The starting design is a minibinder of 63 residues and three helices, and it rests its first and third helices against a bacterial molybdenum cofactor biosynthesis protein. Nothing here is measured: the structures and all effects on binding are computed.

Target sequence: MNTLEIEWRHLEKDGSTCIRCTDTGQALNEVVAKLAEECRPHGWEIKYKETKLTEEDITESNMILFNGVPIESVIPEAKASESHCESCCEITGEPTTSCRTLEIKDQLYEGIPASIVREAICELAQCCK

Starting binder sequence: SRMYRIYRRVFEYFRERLSEEGLVLTEDDFERVERMALEDEGFTLAQFIQELNEIIAEIRRNQ

Predicted starting complex, target first:
């Protein structure tokens, strides 16, 4: 039995998180549930862990790790970037807070969509058909 | 090849992280895990990462 451990690291304060993290979390919940069932017959167990960060660790917010490796290392032509995050500013109290984005070629993703998370899992475990 | 480039990106990520701790991940480490992938048609990227994590754990234990 092979194990794929997915860790999502995100800023959280008083039960709240930023919009891009909310979108990423919803995508993860959807994809992990579906692929856990699809991958089990292929001998893969998918484990999912949330890691709640304080504002000290804001630069790591909205990070998705697969067995310790960030999603941008798994997807061809992907890289980590940053952009101004107004909803993050509301949480941190700092007016110039930037949060992680995922850039693939010329496409910028603040919330990581379910299709991209699925692509990464499929590449890692090769259980998507 | 495509898989070699992905293996290399993953390896470089770990090498950079270990370097920040003053630890060394070598080309011999890469070649050892790459050889496993070449000898096993069913070897996946997740297995490549798992083997690297085991090597890294050993390096940290011997620190």
């Amino acid at each position: 039995m092979n194990t794929l451990e997915i860790e999502w690291r995100h800023l959280e304060k008083d039960g709240s998180t930023c919009i891009r993290c909310t979108d990423t979390g919803q995508a993860l919940n959807e994809v992990v549930a579906k692929l856990a069932e699809e991958c089990r017959p292929h001998g893969w167990e998918i484990k999912y862990k949330e890691t709640k960060l304080t504002e000290e660790d804001i630069t790591e917010s909205n990070m998705i790790l697969f067995n310790g490796v960030p999603i941008e290392s798994v997807i061809p032509e992907a890289k980590a970037s940053e952009s101004h995050c107004e909803s993050c500013c509301e949480i941190t109290g700092e007016p110039t807070t930037s949060c992680r984005t995922l850039e693939i070629k010329d496409q910028l993703y603040e919330g990581i969509p379910a299709s991209i998370v699925r692509e990464a899992i499929c590449e890692l475990a090769q259980c998507c058909k | 090849s495509r898989m070699y480039r992905i293996y290399r990106r993953v390896f470089e990520y770990f090498r950079e992280r270990l370097s920040e701790e003053g630890l060394v991940l070598t080309e011999d480490d890469f070649e050892r895990v790459e050889r496993m992938a070449l000898e096993d048609e069913g070897f996946t990227l997740a297995q490549f990462i798992q083997e690297l994590n085991e090597i890294i754990a050993e390096i940290r234990r011997n620190q």

Along the binder's helix 1, Arg2 forms a salt bridge with target Glu123, Ile6 lies against target Pro76 and Glu123, and Arg9 hydrogen bonds to the target backbone. Binder Val10, Tyr13 and Phe14 cover the target loop at Val69 and Pro70. Binder Thr44, just before helix 3, meets target Trp44 and Gln126. In helix 3, Leu45, Ala46 and Ile49 share a largely nonpolar target surface that includes Trp44, Val69, Val74 and Leu124.

Every mutation is made in the binder, and each trial is compared with the baseline, the best design up to that point.

## Trial 1: Ala46Lys

What happens when Ala46, which touches target Trp44 and Leu124 and shares a backbone hydrogen bond with the latter, becomes lysine?

The mutation is predicted to destabilize the complex severely, and no reliable pose emerges. A long, charged side chain probably cannot settle between these two hydrophobic residues.

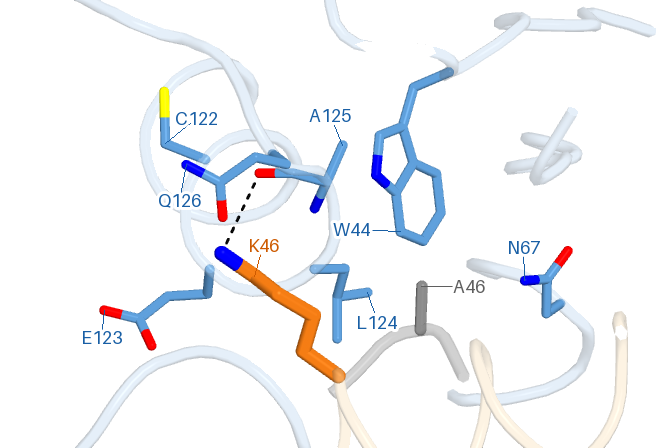
Ala46Lys near target Trp44 and Leu124, with the old side chain in gray, the new one in orange and target residues in blue. Dashes in these pictures mark polar contacts in a single prediction; a bond that most other predictions lack is treated as absent in the text.

## Trial 2: Arg35Gln

Arg35, in helix 2, has no lasting contact with the target. How does glutamine fare there?

The calculation rates the two about equally, so the baseline stays. Glutamine makes no lasting contact either, which likely explains the indifference.

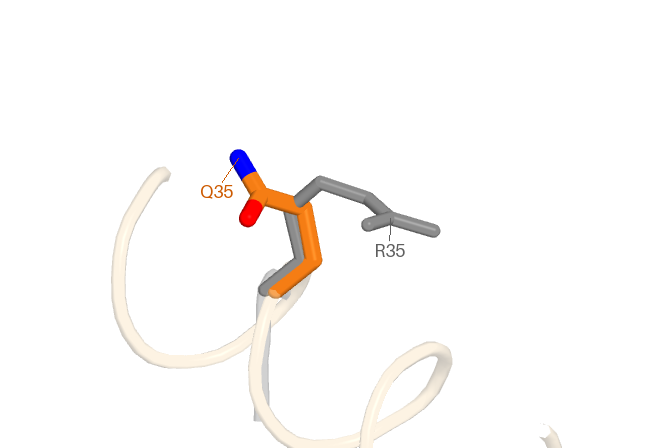
Arg35Gln, with no target residue near enough to draw.

## Trial 3: Val10Arg

Val10, in helix 1, rests on target Val69. What does arginine do in its place?

It gives a far poorer predicted binder that cannot be placed with confidence. The likely problem is that a compact hydrophobic pairing now has to accommodate both bulk and charge.

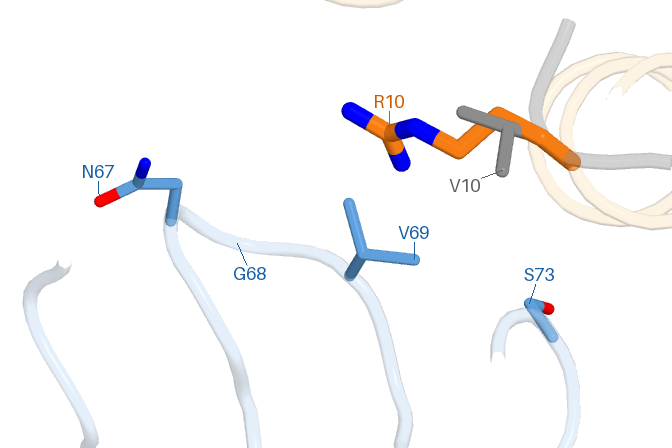
Val10Arg beside target Val69 and Ser73.

## Trial 4: Arg9Tyr

Arg9 hydrogen bonds to the backbone of target Glu72, Ile75 and Ala78. How does tyrosine compare?

It is strongly disfavored by the calculation, and the binder's position becomes uncertain. Arginine can donate hydrogen bonds to several backbone carbonyls at once, a pattern that tyrosine's lone hydroxyl presumably cannot reproduce.

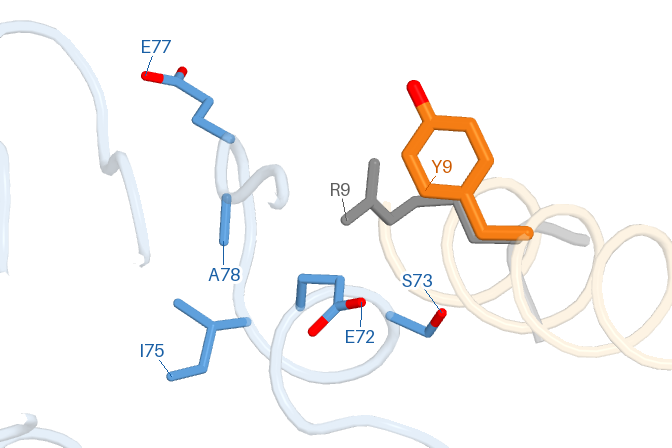
Arg9Tyr with target Glu72, Ile75 and Ala78.

## Trial 5: Arg2Asn and Tyr13Lys

Arg2 pairs with target Glu123, and Tyr13 lies on target Pro70. What if they become asparagine and lysine?

The pair is predicted to destabilize the complex greatly, leaving no dependable pose. Asparagine lacks the charge for a salt bridge and lysine has no ring to lay against proline, so either could be responsible.

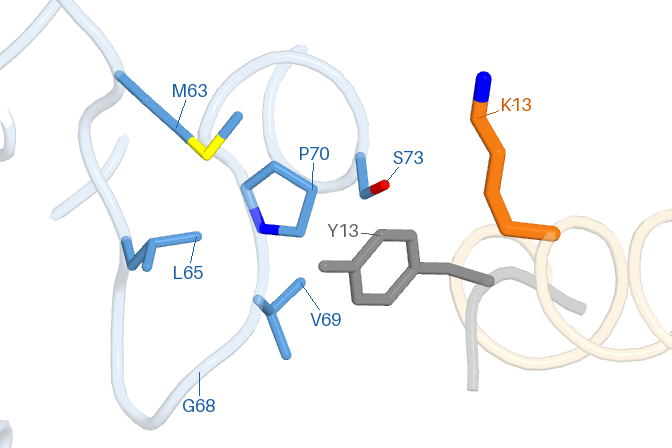
Tyr13Lys near target Val69 and Pro70.

## Trial 6: Ala46Val

How does valine do in place of Ala46, beside target Trp44 and Leu124?

The variant is a better predicted binder and becomes the baseline. Val46 touches both residues, probably filling the nonpolar space more fully, although the backbone hydrogen bond to target Leu124 is gone. Elsewhere, binder Arg2 gains contact with target Pro76 and a salt bridge to Glu119, while binder Asn53 loses its hydrogen bond to the backbone of target Asn67.

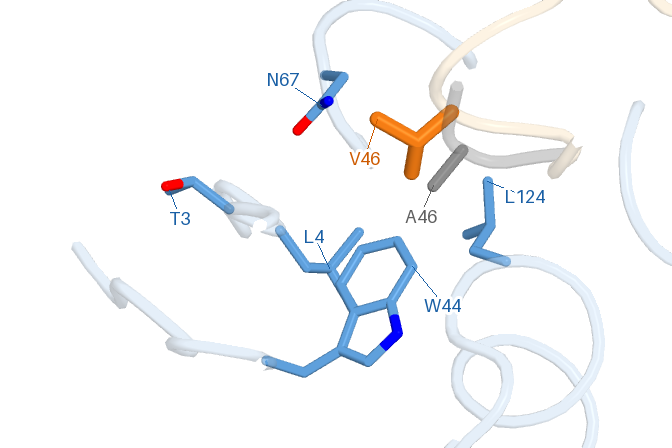
Ala46Val with target Trp44 and Leu124.

## Trial 7: Arg9Trp and Phe14Val

Arg9 now bonds to the backbone of target Glu72 and Ala78 and touches Ser73, while binder Phe14 meets target Val69. What comes of substituting tryptophan and valine?

The calculation heavily disfavors the combination and finds no convincing arrangement. Tryptophan probably cannot replace the arginine's hydrogen bonds, and valine may fall short of target Val69, but the effects are not separated.

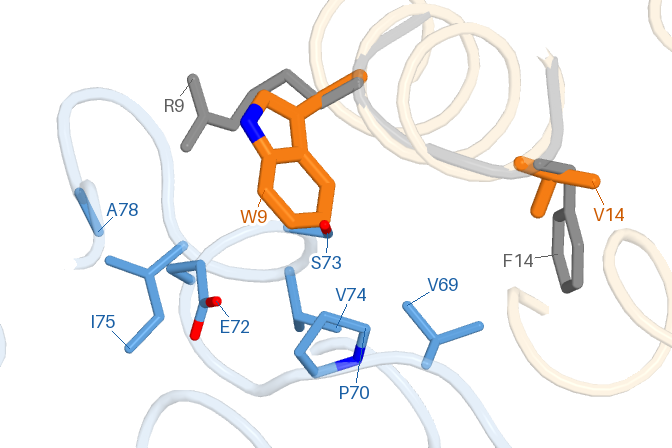
Arg9Trp and Phe14Val laid onto the earlier design's pose, with target Val69, Glu72 and Ala78.

## Trial 8: Val10Tyr and Tyr13Trp

Val10 touches target Val69 and Ser73, and binder Tyr13 covers target Pro70. What follows when they become tyrosine and tryptophan?

The result is a much poorer predicted binder with no trustworthy pose. Both side chains grow, and either may hold helix 1 away from the target loop.

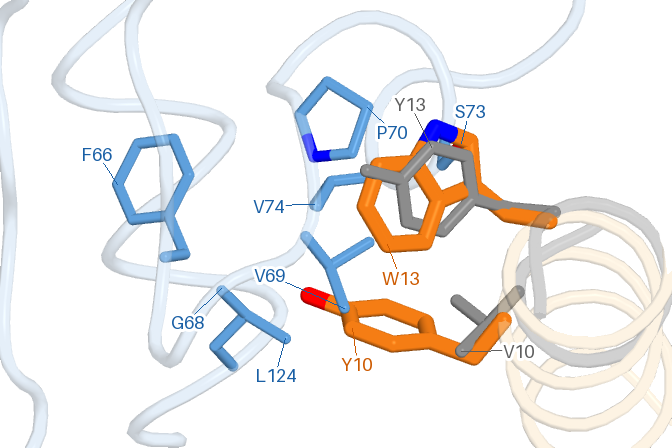
Val10Tyr and Tyr13Trp near target Val69, Pro70 and Ser73.

## Trial 9: Arg2Glu

Arg2 lies against target Pro76 and forms salt bridges with Glu119 and Glu123. What is the effect of glutamate here?

It is predicted to destabilize the complex sharply. Binder Glu2 still touches the proline, but both salt bridges vanish, and its negative charge is likely repelled by the target glutamates.

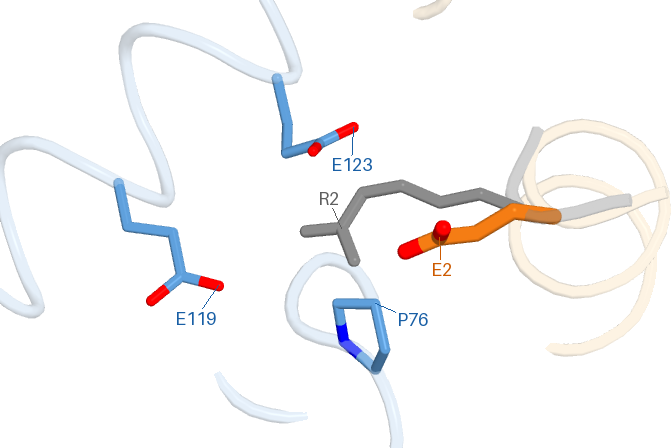
Arg2Glu with target Pro76, Glu119 and Glu123.

## Trial 10: Gly42Asn and Leu45Met

Gly42 sits in a loop without a steady target partner, and Leu45 touches target Val74 and Leu124. How do asparagine and methionine fare?

They are disfavored by the calculation. Asn42 finds no partner, Met45 keeps only target Leu124, and binder Val10 loses target Ser73. Flexible methionine may fit less snugly than leucine, though replacing a loop glycine could also strain the binder.

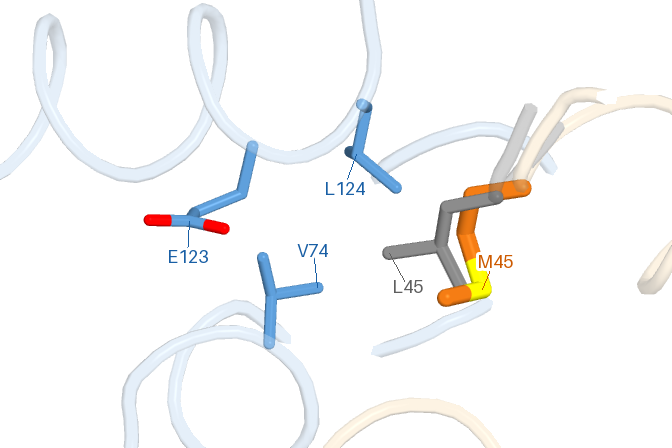
Leu45Met beside target Val74 and Leu124.

## Trial 11: Arg9His and Ile49Trp

Arg9 holds the target backbone at Glu72 and Ala78, and Ile49, in helix 3, rests on target Val69. What do histidine and tryptophan bring?

They make a far poorer predicted binder, which adopts a different pose. His9 lies against target Gly68, Val69 and Pro70, and Trp49 against target Trp44 and Asn67. Lost hydrogen bonds, added bulk or both may drive the move.

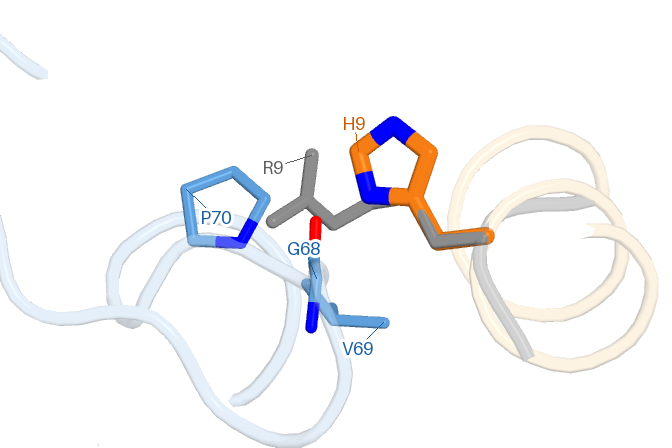
Arg9His near target Gly68, Val69 and Pro70, with the old binder laid onto the new pose.

## Trial 12: Arg9Phe

What if Arg9, with its bonds to the backbone of target Glu72 and Ala78, becomes phenylalanine?

The mutation is strongly disfavored by the calculation, and no clear binding mode remains. Phenylalanine's side chain has no hydrogen bond donor. Together with the tyrosine result, this suggests that a ring cannot stand in for arginine's polar tip.

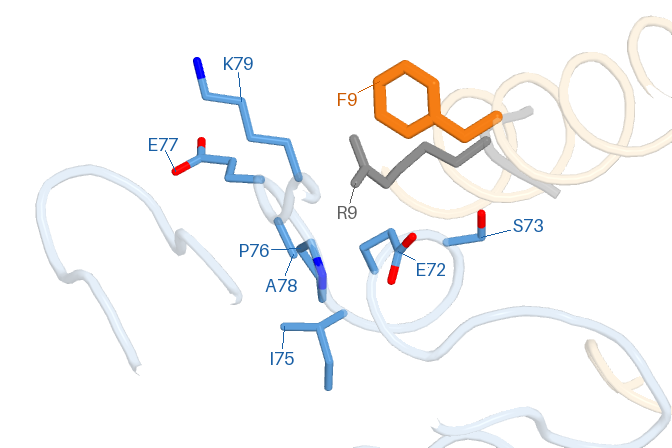
Arg9Phe with target Glu72, Ser73 and Ala78.

## Trial 13: Leu45Met and Val46Thr

Leu45 contacts target Val74 and Leu124, and its neighbor Val46 contacts target Trp44 and Leu124. How does the design respond to methionine and threonine?

The two are predicted to destabilize the complex markedly, and the pose is unresolved. Threonine resembles valine in shape but brings a hydroxyl to a nonpolar spot, which may compound any cost of methionine. Neither is tested alone.

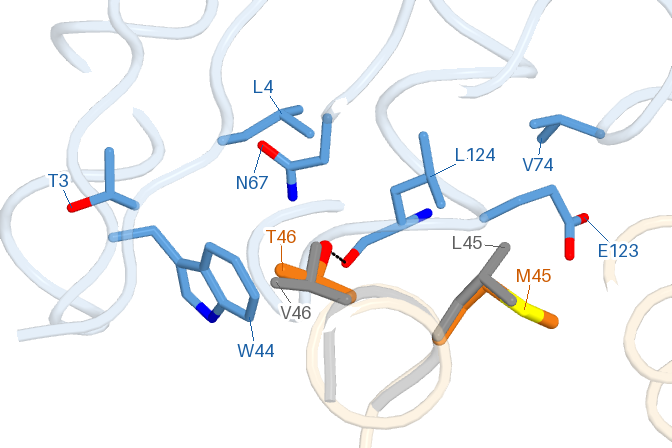
Leu45Met and Val46Thr near target Trp44, Val74 and Leu124.

## Trial 14: Arg5Ile and Gln50Ile

Arg5, in helix 1, only grazes target Pro76 and Glu77, and Gln50, in helix 3, has no persistent target contact. What happens when both become isoleucine?

The pair is favored by the calculation and joins Val46 in the baseline. Ile5 just brushes target Pro76, Ile50 makes no steady contact, and binder Val10 loses target Ser73. These contacts do not explain the gain.

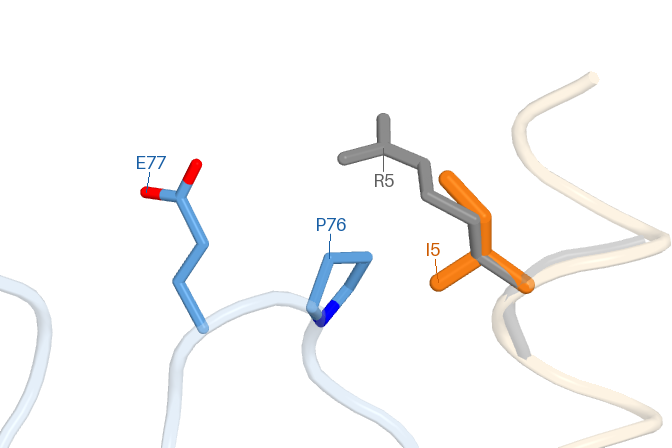
Arg5Ile beside target Pro76 and Glu77.

## Trial 15: Tyr13Arg and Leu45Phe

Tyr13 sits on target Pro70, and Leu45 on target Val74 and Leu124. How do arginine and phenylalanine compare?

The variant is a poorer predicted binder, and its pose shifts. Arg13 keeps the proline contact, while Phe45 reaches target Leu4, Phe66, Asn67, Val69 and Leu124. Helix 1 gains some contacts, but binder Ile6, Phe14 and Thr44 lose target Pro76, Val69 and Gln126, respectively. The rearrangement may cost more than the new packing provides, and either mutation could cause it.

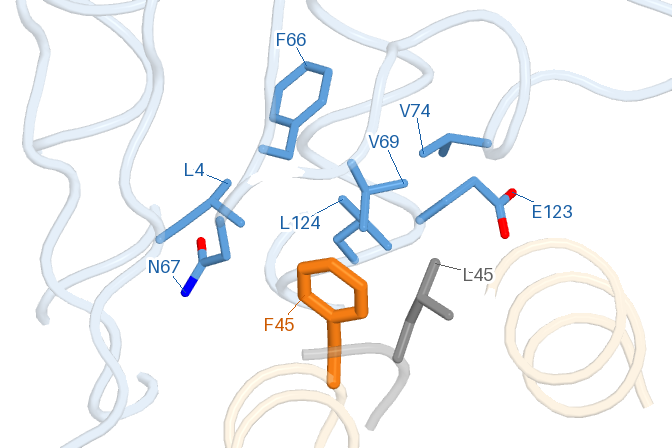
Leu45Phe among target Leu4, Phe66, Asn67 and Leu124.

## Trial 16: Leu45Tyr and Val46Ala

Leu45 meets target Val74 and Leu124, and Val46 meets target Trp44 and Leu124. What results from tyrosine at 45 with alanine back at 46?

The combination is predicted to stabilize the complex and becomes the baseline. Tyr45 keeps leucine's partners, adds target Leu4, Phe66 and Asn67, and hydrogen bonds to the Phe66 backbone. Ala46 touches target Asn2 and Trp44. Helix 1 gains contacts, while binder Thr44 and Ile49 lose target Gln126 and Val69. Tyrosine's ring and hydroxyl plausibly suit a nonpolar pocket with exposed backbone, and alanine may make room, but this trial cannot divide the credit.

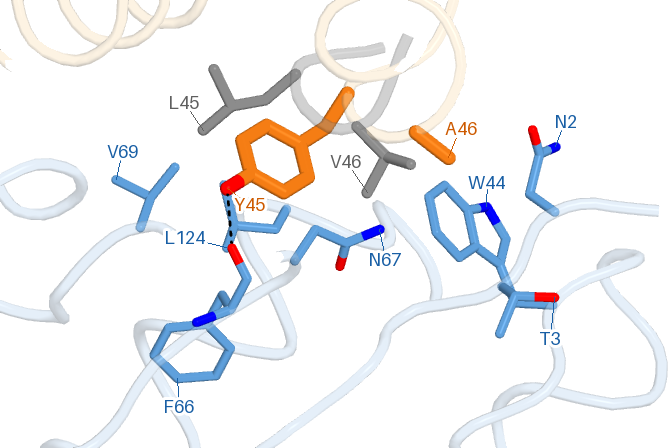
Leu45Tyr and Val46Ala with target Asn2, Trp44, Phe66 and Leu124.

## Trial 17: Tyr45Leu and Gln47Glu

Tyr45 packs among target Leu4, Val74 and Leu124 and bonds to the Phe66 backbone, while binder Gln47 lightly touches target Asn2. What if they become leucine and glutamate?

The calculation disfavors the change, and the pose shifts. Leu45 reaches only target Val74 and Leu124, and Glu47 lies on target Trp44. Binder Ala46 regains its backbone bond to target Leu124, but binder Arg2 loses its salt bridge to target Glu119. Losing tyrosine's contacts is a plausible cause, though the new charge could contribute.

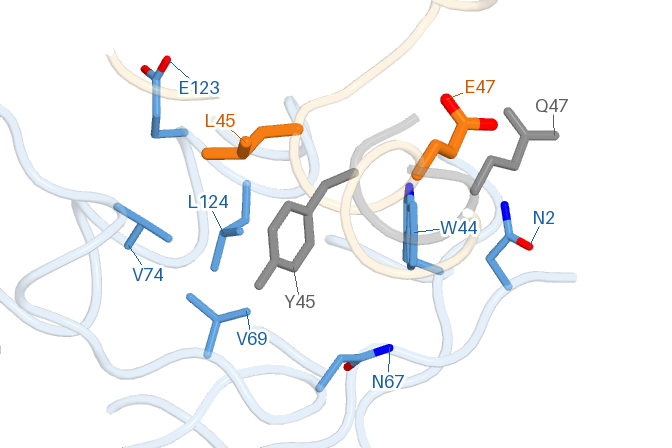
Tyr45Leu and Gln47Glu near target Trp44, Val74 and Leu124.

## Trial 18: Glu31Asp and Gln47Glu

Glu31, in helix 2, has no regular target contact, and Gln47 skims target Asn2. How do aspartate and glutamate fare?

Predicted stability is about the same, and the baseline is kept. Asp31 stays off the interface, Glu47 still skims target Asn2, and binder Arg2 loses target Pro76. Since Glu47 seems tolerated, Tyr45Leu is the likelier cause of the previous trial's decline.

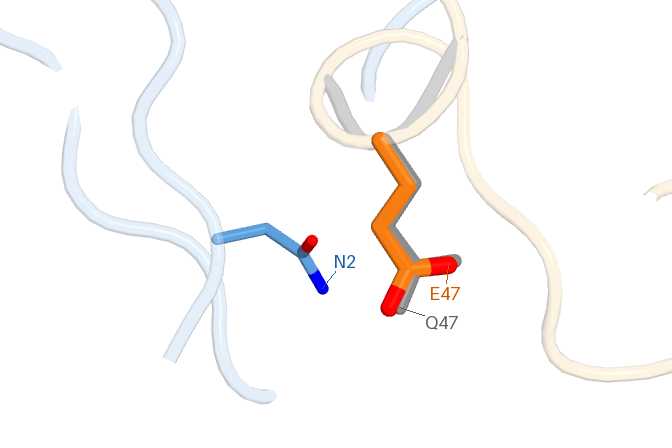
Gln47Glu beside target Asn2.

## Trial 19: Ile49Val

Ile49 now rests against target Asn67. What does shortening it to valine do?

The variant is neither a better nor a poorer predicted binder, so Ile49 stays. Val49 keeps the contact, suggesting that the extra carbon matters little, although binder Ala46 loses touch with target Asn2.

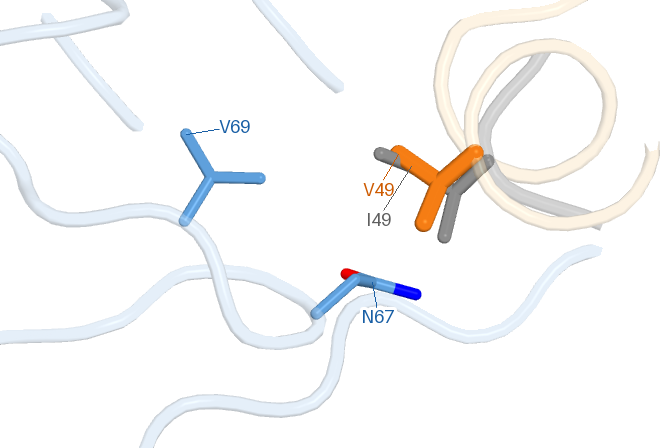
Ile49Val with target Asn67 and Val69.

## The final design and the target's preferences

The best design comes from trial 16 and is a far better predicted binder than the start, with a confidently modelled interface. It carries Arg5Ile, Leu45Tyr and Gln50Ile, and position 46 is alanine again.

Final binder sequence: SRMYIIYRRVFEYFRERLSEEGLVLTEDDFERVERMALEDEGFTYAQFIIELNEIIAEIRRNQ

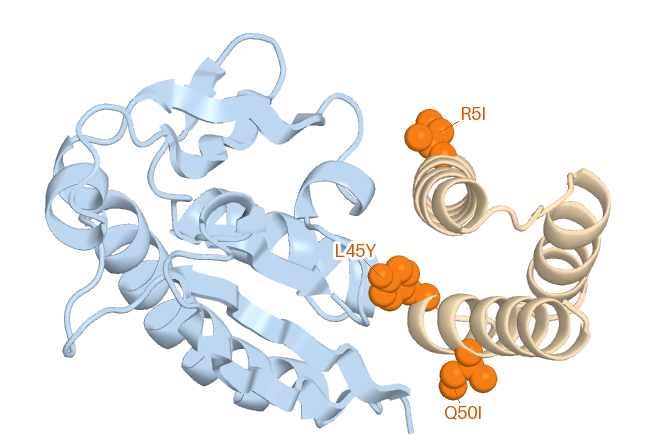
The whole final complex, with the target in pale blue, the binder in pale orange and side chains that differ from the start as orange spheres.

On the binder's helix 1, the predictions favor a positive charge at position 2, facing target Glu119 and Glu123, and arginine at 9, bonding to the target backbone at Glu72 and Ala78. They favor compact, nonpolar Val10 against target Val69. Binder Tyr13 and Phe14 cover the same loop and seem worth keeping, though each is changed only alongside another mutation. Binder Ile5 and Ile6 lie against target Pro76, but their individual contributions are unknown.

On helix 3, the predictions favor tyrosine at 45, which combines hydrophobic packing with a hydrogen bond to the backbone of target Phe66. They also favor a small nonpolar residue at 46 against target Trp44: valine beside binder Leu45, or alanine beside Tyr45. Binder positions 31, 35, 47 and 49 tolerate the mild substitutions tried. The calculation argues against a negative charge at 2, aromatic rings at 9, bulky or charged side chains at 10, and lysine, or possibly any polar side chain, at 46.